# Nanobody replacements against Tribolium odorant binding protein 3

Target, odorant binding protein 3 from Tribolium: MWSFVTLLFSFLVLASAQKKGKYWTTISECLTEHSMGVEDMKKFDLPAEKMSEEMLCFNKCFYDKLLITDENGEINTDNLMSIPLVNAIDASKHDDLVTCLKKVGKIEECDGVKKIEQCFVEFI

Starting nanobody, numbered sequentially along the chain: QVQLQESGGGLVQAGGSLRLSCAASGTIDFFYIDGWYRQAPGKQREWVAGINEEGDTGYADFVKGRFTISRDNAKNTVFLQMNSLKPEDTAVYYCNRRYLLLLSALSPWGKGTQVTVSS

Backbone model:
């Protein structure tokens, strides 16, 4: 019965997405919106300063959906500590990270996400 | 910090097989795609294959049907099975863990492993 196998597989995927939570949903949405798959990995082999507009806009999609940037492009640090990426940064540096991000200002173009990356890179 | 170490390279005759391994030490709890790249002398580094956390794979056209990427999450290790090798596959092979944000400093490269395919 192919339907049972399909339903069971769908349940396992949903359970996996629930375990990963926000990241799985966010990544899936941004990949779909930007028509990206594993083959697009080669587009990430450049430094951020040389990434295409397409890749920068993909990254902005991700930050927007993680609520790091709001609908107006403003930086929001209220949810920052709930993001697992912050776990790669020493807890003693978290206040400095927040200060750095608050200085970024409004993100109007996809290229502006480079300022967000600089903050994370500085404290890792 | 994540560090990567490749192994499994060597000298093999055309038509032969090799299996490359990429052992990662450490993890960052963030979505990533693991990939294999290669660089022949005088050429730019080129993407060979990739695999995401869900097991979805992708391959460059020049290796489709011959190479298979896989992962063992328990060992934090990615593999590249290379079959039907050709002299043009000769290169240093690198693995990379690409985090899907502009966090290039968090996307480590291995030191590479030499693959040489003799005719």
């Amino acid at each position: 019965m192919w339907s049972f196998v399909t339903l069971l597989f769908s349940f396992l995927v949903l359970a996996s997405a629930q375990k990963k939570g926000k990241y799985w949903t966010t990544i899936s949405e941004c990949l779909t919106e930007h028509s990206m798959g594993v083959e697009d990995m080669k587009k990430f082999d450049l430094p951020a300063e040389k990434m295409s507009e397409e890749m920068l806009c993909f990254n902005k999609c991700f930050y927007d959906k993680l609520l790091i940037t709001d609908e107006n492009g403003e930086i929001n640090t209220d949810n920052l500590m709930s993001i697992p990426l912050v776990n790669a940064i020493d807890a003693s540096k978290h206040d400095d990270l927040v200060t750095c991000l608050k200085k970024v200002g409004k993100i109007e173009e996809c290229d502006g996400v480079k300022k967000i990356e600089q903050c994370f890179v500085e404290f890792i | 910090q994540v560090q990567l170490q490749e192994s499994g390279g060597g000298l093999v005759q055309a038509g032969g097989s090799l299996r490359l391994s990429c052992a990662a030490s450490g993890t960052i709890d963030f979505f990533y795609i693991d990939g294999w790249y290669r660089q022949a002398p005088g050429k730019q580094r080129e993407w060979v294959a990739g695999i995401n956390e869900e097991g979805d794979t992708g391959y460059a056209d020049f290796v489709k049907g011959r190479f298979t990427i896989s992962r063992d999450n328990a060992k934090n290790t990615v593999f590249l099975q290379m079959n039907s090798l050709k002299p043009e596959d000769t290169a240093v092979y690198y693995c990379n863990r690409r985090y899907l944000l502009l966090l290039s400093a968090l996307s480590p490269w291995g030191k590479g492993t030499q693959v040489t395919v003799s005719s």

Every binding outcome here comes from scoring the interface of a predicted structure, and nothing is measured.

## Trial 1

D34V, T57Y and L102T together are predicted to weaken binding. Binder Asp34, Thr57 and Leu102 originally only graze the target, near Met41, Val38/Glu39 and Glu117 respectively. The variant has no reliable pose, so its contacts cannot explain the result. The starting design remains the template.

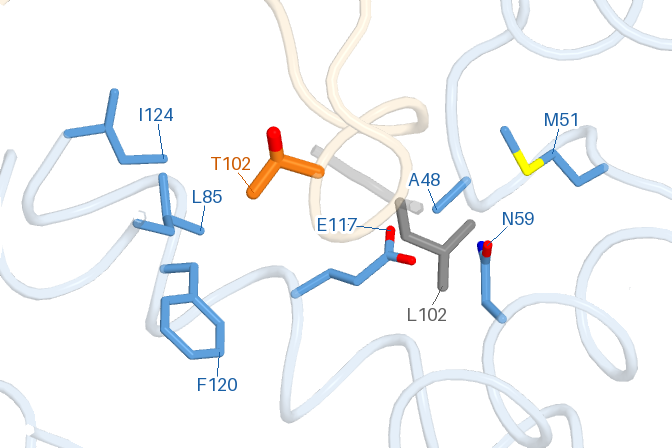
L102T near target Met51, Asn59 and Glu117, with the old side chain gray, the new one orange and target residues blue. Here and below, any dashes link polar atoms that lie close in one sampled model; some don't hold up in repeat predictions, and the text doesn't count them.

## Trial 2

The variant with I28E, G50H and R98G is inferior by the score. In the template, CDR3 Arg98 packs against target Phe44 and hydrogen-bonds to its backbone, which a glycine could not reproduce. That loss may matter, but the variant's placement is uncertain and the two other replacements, at positions with little contact, could contribute.

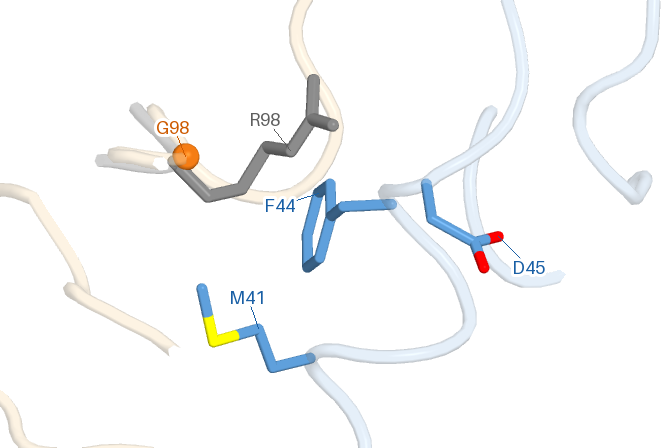
R98G, laid onto the earlier design's pose, with target Met41, Phe44 and Asp45.

## Trial 3

Combining D29L, G58R and L102Y gives a poorer predicted binder. Binder Asp29 originally rests on target Pro84, while Gly58 and Leu102 make only marginal contact. All three side chains grow bulkier, but with no dependable pose, crowding is only a guess.

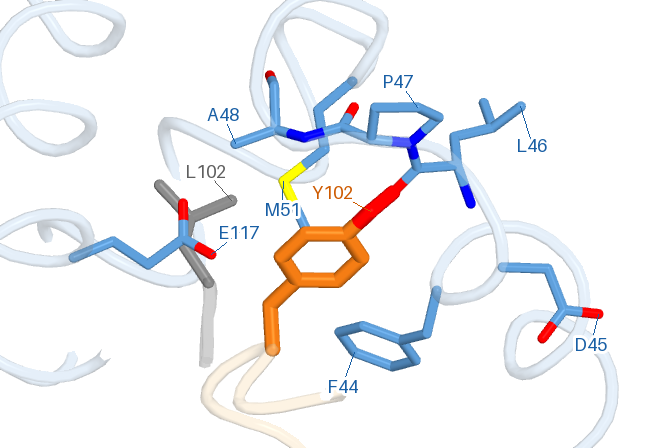
L102Y with target Phe44, Asp45, Met51 and Glu117.

## Trial 4

L102G alone is predicted to strengthen binding, and it enters the template. The CDR3 leucine only brushed target Glu117, and the glycine lies lightly against Phe44, Tyr63 and Glu117. The gains appear in CDR1, where Ile28 reaches target Pro84 and Leu85, and Phe30 adds target Ile83. Removing the side chain plausibly gives the loop room or flexibility that lets the nanobody seat better.

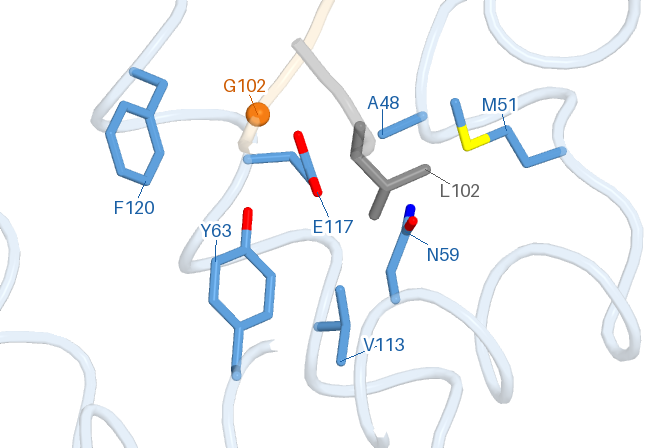
L102G with target Asn59, Tyr63, Glu117 and Phe120.

## Trial 5

The predicted effect of N52L, E53R and E54D in CDR2 is negative. Leu52 keeps the asparagine's contact with target Val38, and Arg53 settles onto target Trp24. The shorter Asp54, however, loses the glutamate's salt bridge to target Lys20 and most of its contact with Trp24. Binder Leu101 also leaves target Leu85 and Phe120, and either loss could contribute.

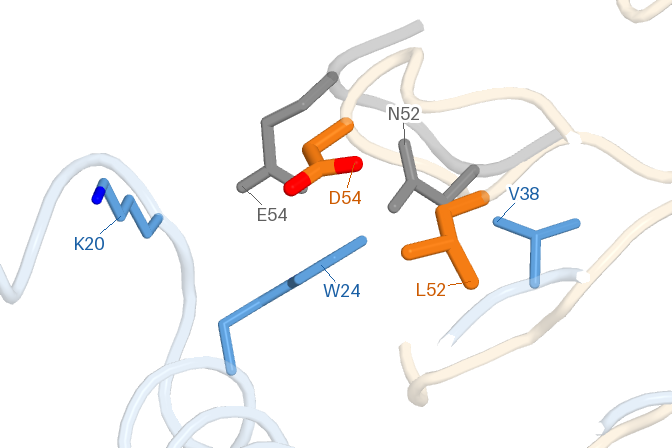
E54D and N52L with target Lys20, Trp24 and Val38.

## Trial 6

With F30G, F31P and E53P, the design is a poorer predicted binder. CDR1 Phe30 had covered target Tyr23, Phe62, Ile83 and Leu85, whereas glycine scarcely reaches Tyr23. The pose moves, Pro31 meets target Tyr23 and Phe62 in place of Trp24, Ile27 and Leu31, and Pro53 rests on Trp24. Stripping an aromatic ring from a hydrophobic patch is a likely cost, though not an isolated one.

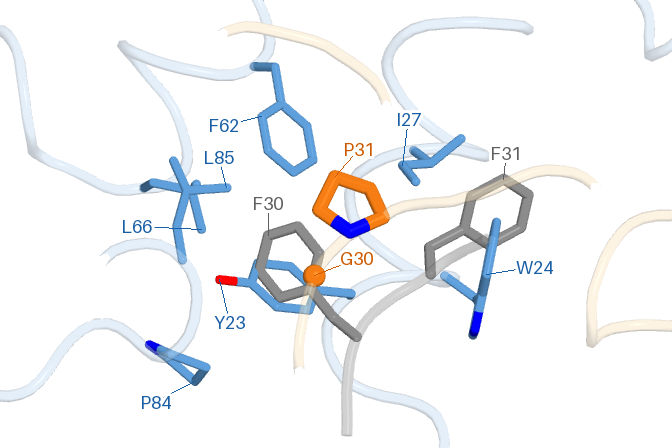
F31P and F30G with target Tyr23, Trp24, Phe62 and Leu85.

## Trial 7

E53R, L100W and L101P make a design that is superior by the score, and all three join the template. Binder Leu100 had contacted target Ile27, Met41, Phe44 and Phe58. Trp100 instead lies against Phe62, Tyr63, Leu66, Leu85, Val86 and Phe120, and hydrogen-bonds to Tyr63. Pro101 takes over target Phe44 and Phe58 while keeping Phe62, and Arg53 packs against target Trp24.

The broad indole seems well suited to this aromatic and aliphatic surface, although the credit belongs to the set.

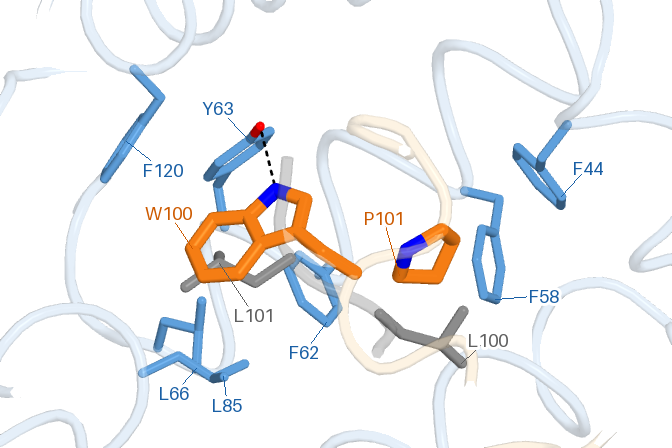
L100W and L101P with target Phe44, Phe58, Phe62, Tyr63 and Phe120.

## Trial 8

I33V with S104R is predicted to weaken binding. The smaller Val33 keeps target Met41 but gives up Val38, and binder Phe30 loses target Ile27. Arg104 hydrogen-bonds to the backbone of target Asp45 and Leu46, where serine had no stable contact. These new bonds apparently do not make up for the lost packing.

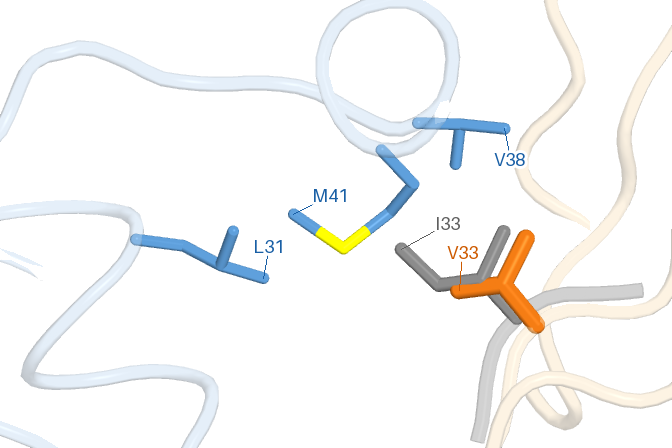
I33V with target Leu31, Val38 and Met41.

## Trial 9

The single reversion P101L is inferior by the score. Proline contacts target Phe44, Phe58 and Phe62, while leucine contacts Phe62 and Tyr63, with binder Trp100 picking up Phe44. Proline's compact ring and restricted backbone probably suit this stretch of CDR3 better when tryptophan precedes it.

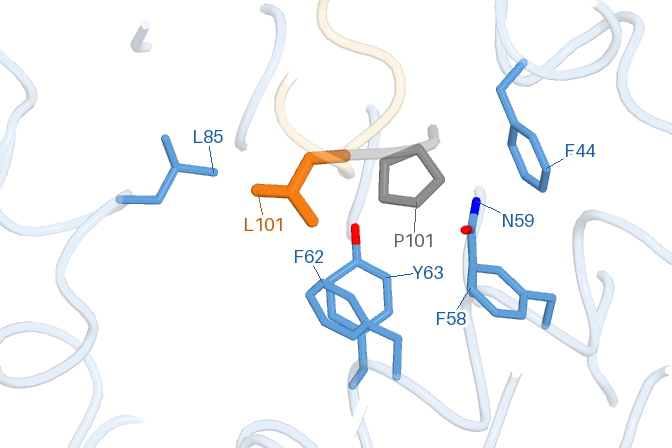
P101L with target Phe44, Phe58, Phe62 and Tyr63.

## Trial 10

For I51L, the predicted effect is negative. Either side chain at this CDR2 position hardly meets target Val38, but binder Phe31 loses its contact with target Leu31. The local contacts explain little, and the branched isoleucine may help indirectly by supporting the loops.

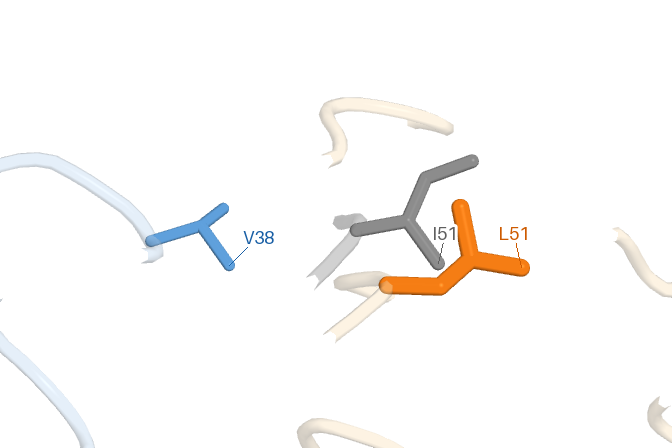
I51L with target Val38.

## Trial 11

F31P, I33V and D56S yield a better predicted binder, which becomes the template. Pro31 keeps target Trp24 and Ile27 and exchanges Leu31 for Tyr23. Val33 keeps target Met41 and exchanges Val38 for Ile27. Ser56, like the aspartate, only skims Val38, while binder Glu54 gains a hydrogen bond to target Ser28.

F31P and I33V each appeared in an earlier losing combination, so their value may depend on their companions, such as the retained binder Phe30.

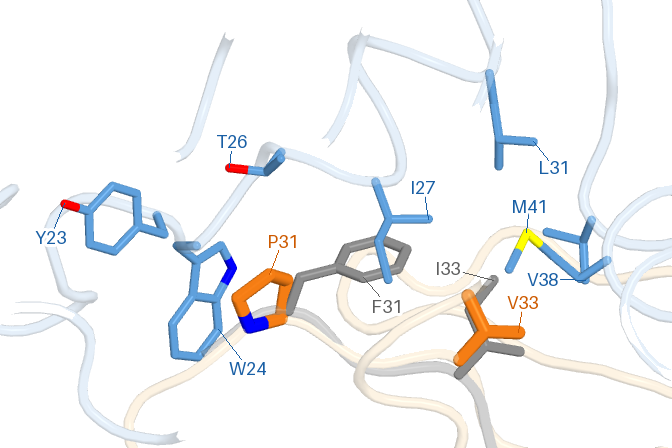
F31P and I33V with target Tyr23, Trp24, Ile27 and Met41.

## Trial 12

W100L, P101L and G102L, restoring the original CDR3 leucines, are predicted to weaken binding greatly. The pose changes, and Leu100 contacts just target Ile27 and Met41 in place of the tryptophan's wide patch and Tyr63 hydrogen bond. Leu101 covers part of that patch but leaves target Phe44 and Phe58. Leu102 adds packing on target Met51, Asn59 and Glu117, evidently too little to compensate.

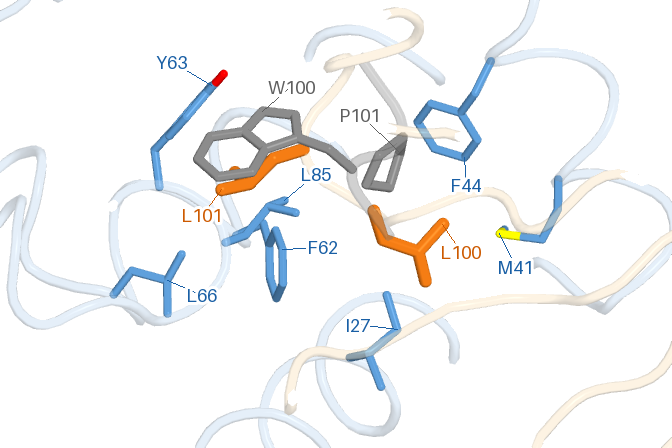
W100L and P101L with target Ile27, Met41, Phe62 and Tyr63.

## Trial 13

The predicted effect of G50P with N52L is positive, and both pass into the template. Pro50 packs against target Val38, which glycine only grazed. Leu52 extends the asparagine's Val38 contact to target Ile27 and Ser28, a reasonable fit for a nonpolar side chain.

The nanobody also repositions, with Pro31 gaining target Thr26 and Phe62 as Phe30 leaves target Tyr23 and Phe62. N52L was part of a losing set in trial 5, so it cannot be credited alone.

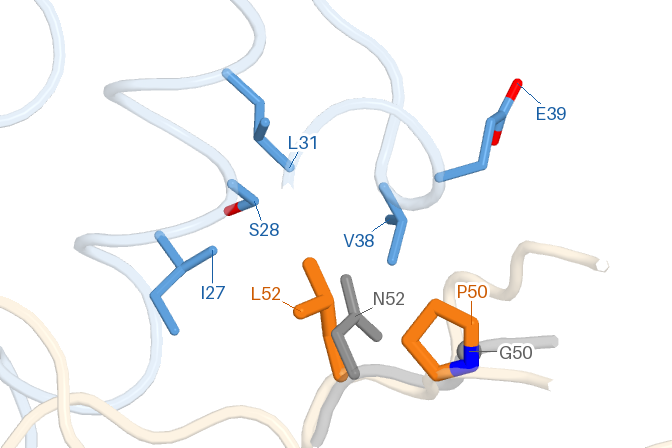
N52L and G50P with target Ile27, Ser28 and Val38.

## Trial 14

Together, F30L and R98Y produce a much poorer predicted binder. Leu30 keeps target Leu85 but trades Leu66 and Ile83 for Pro84 and Ala88. Tyr98 makes only faint contact with target Phe44, losing the arginine's hydrogen bond to that backbone and its salt bridge to target Asp45. A neutral ring cannot supply the charge pairing, though either replacement may drive the drop.

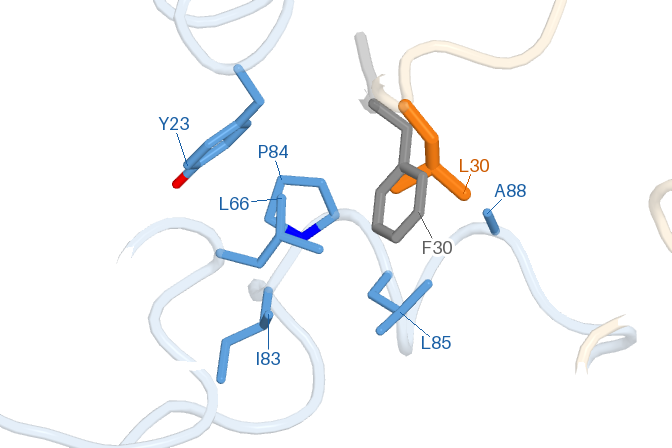
F30L with target Leu66, Ile83, Pro84, Leu85 and Ala88.

## Trial 15

Y59K plus G102V is far inferior by the score. Lys59 gains a backbone hydrogen bond with target Glu39, which tyrosine only brushed. Val102 packs against target Tyr63 and Phe120, which glycine had only grazed, while binder Pro31 loses target Thr26. The added contacts do not explain the decline, but a branched residue may strain a loop that prefers glycine.

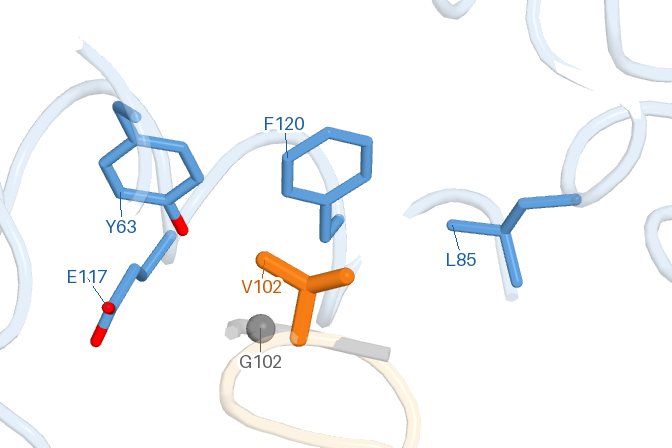
G102V with target Tyr63, Leu85, Glu117 and Phe120.

## Trial 16

E54S, S56V and G102V have a strongly negative predicted effect. Ser54 loses the glutamate's hydrogen bond to target Ser28, and Val56 stays marginal near target Val38. Val102 contacts target Phe120, while binder Ile28 and Tyr99 both leave target Leu85. A second large drop involving G102V adds to the suspicion that position 102 tolerates side chains poorly.

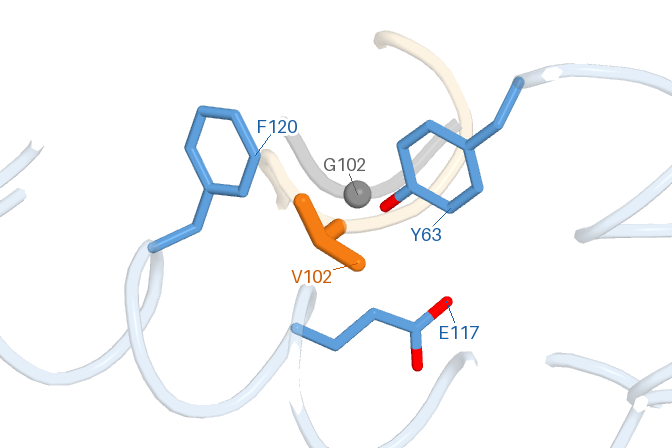
G102V with target Tyr63, Glu117 and Phe120.

## Trial 17

F30A, P50L and Y99F are predicted to weaken binding substantially. Ala30 gives up target Leu66, Ile83 and Leu85, and Phe99 loosens the tyrosine's contact with Leu85. Leu50 keeps target Val38 and adds Met41, but the pose is displaced and binder Arg98 loses its hydrogen bond to the target Phe44 backbone. Reduced coverage around Leu85 is one plausible cause.

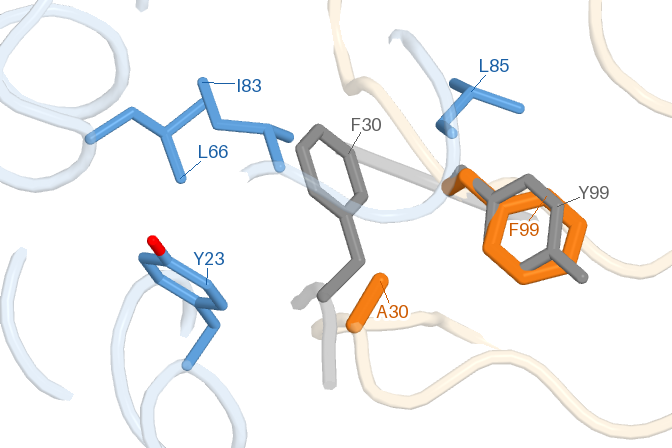
F30A and Y99F with target Tyr23, Leu66, Ile83 and Leu85.

## Trial 18

Y32S, G58A and L106F leave the design inferior by the score. Ser32 stays peripheral to target Ile27, Ala58 gains packing on target Val38 and Glu39, and Phe106 keeps target Leu85 while swapping Ile89 for Ile124. CDR1 contacts are reshuffled, with Pro31 losing target Thr26 and Leu66. This mix of gains and losses offers no clear cause.

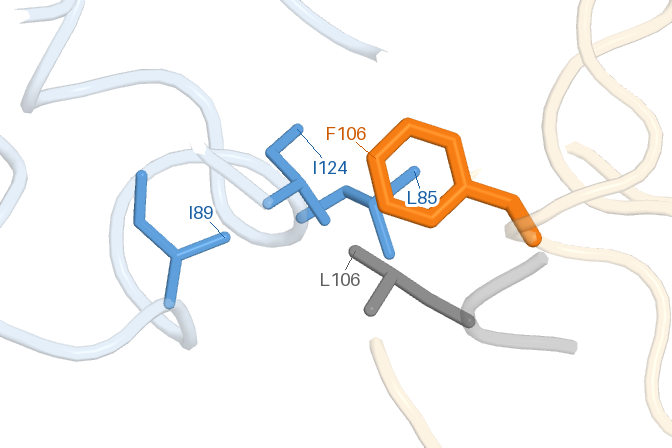
L106F with target Leu85, Ile89 and Ile124.

## The resulting design and what the target favors

The best design is the template from trial 13, carrying F31P, I33V, G50P, N52L, E53R, D56S, L100W, L101P and L102G. It is a far better predicted binder than the start, with a confidently modelled interface.

Final sequence: QVQLQESGGGLVQAGGSLRLSCAASGTIDFPYVDGWYRQAPGKQREWVAPILREGSTGYADFVKGRFTISRDNAKNTVFLQMNSLKPEDTAVYYCNRRYWPGLSALSPWGKGTQVTVSS

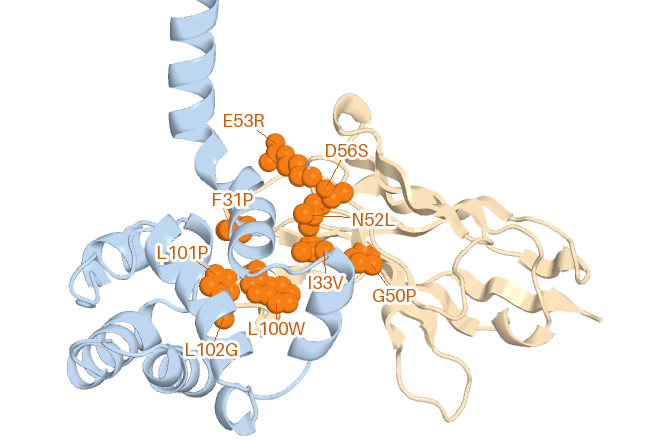
The whole final complex, with the target pale blue, the binder pale orange and the side chains that differ from the start as orange spheres.

The predictions favor a large aromatic residue, a proline and a glycine at CDR3 positions 100 to 102. In the final pose, Trp100 contacts target Met41, Phe44, Phe58 and Phe62 and hydrogen-bonds to Asn59, while Pro101 meets target Asn59, Phe62, Tyr63 and Leu66. Single replacements support Pro101 and Gly102 over leucine, and Ile51 over leucine in CDR2. The other preferences are inferred from combinations.

Around target Leu85, the models favor hydrophobic cover from binder Ile28, Phe30, Tyr99, Leu103 and Leu106. Compact nonpolar residues at binder positions 31, 33, 50 and 52 suit the helical surface that includes target Tyr23, Ile27, Val38 and Met41, with Arg53 resting on target Trp24. The favored polar links include binder Arg98 to target Asp45 and the Phe44 backbone, and binder Glu54 to target Ser28.

The predictions argue against a side chain at binder position 102, a smaller residue in place of Phe30, and replacing Arg98 or shortening Glu54. Extra contacts alone are a poor guide, since several variants gain them and still score lower.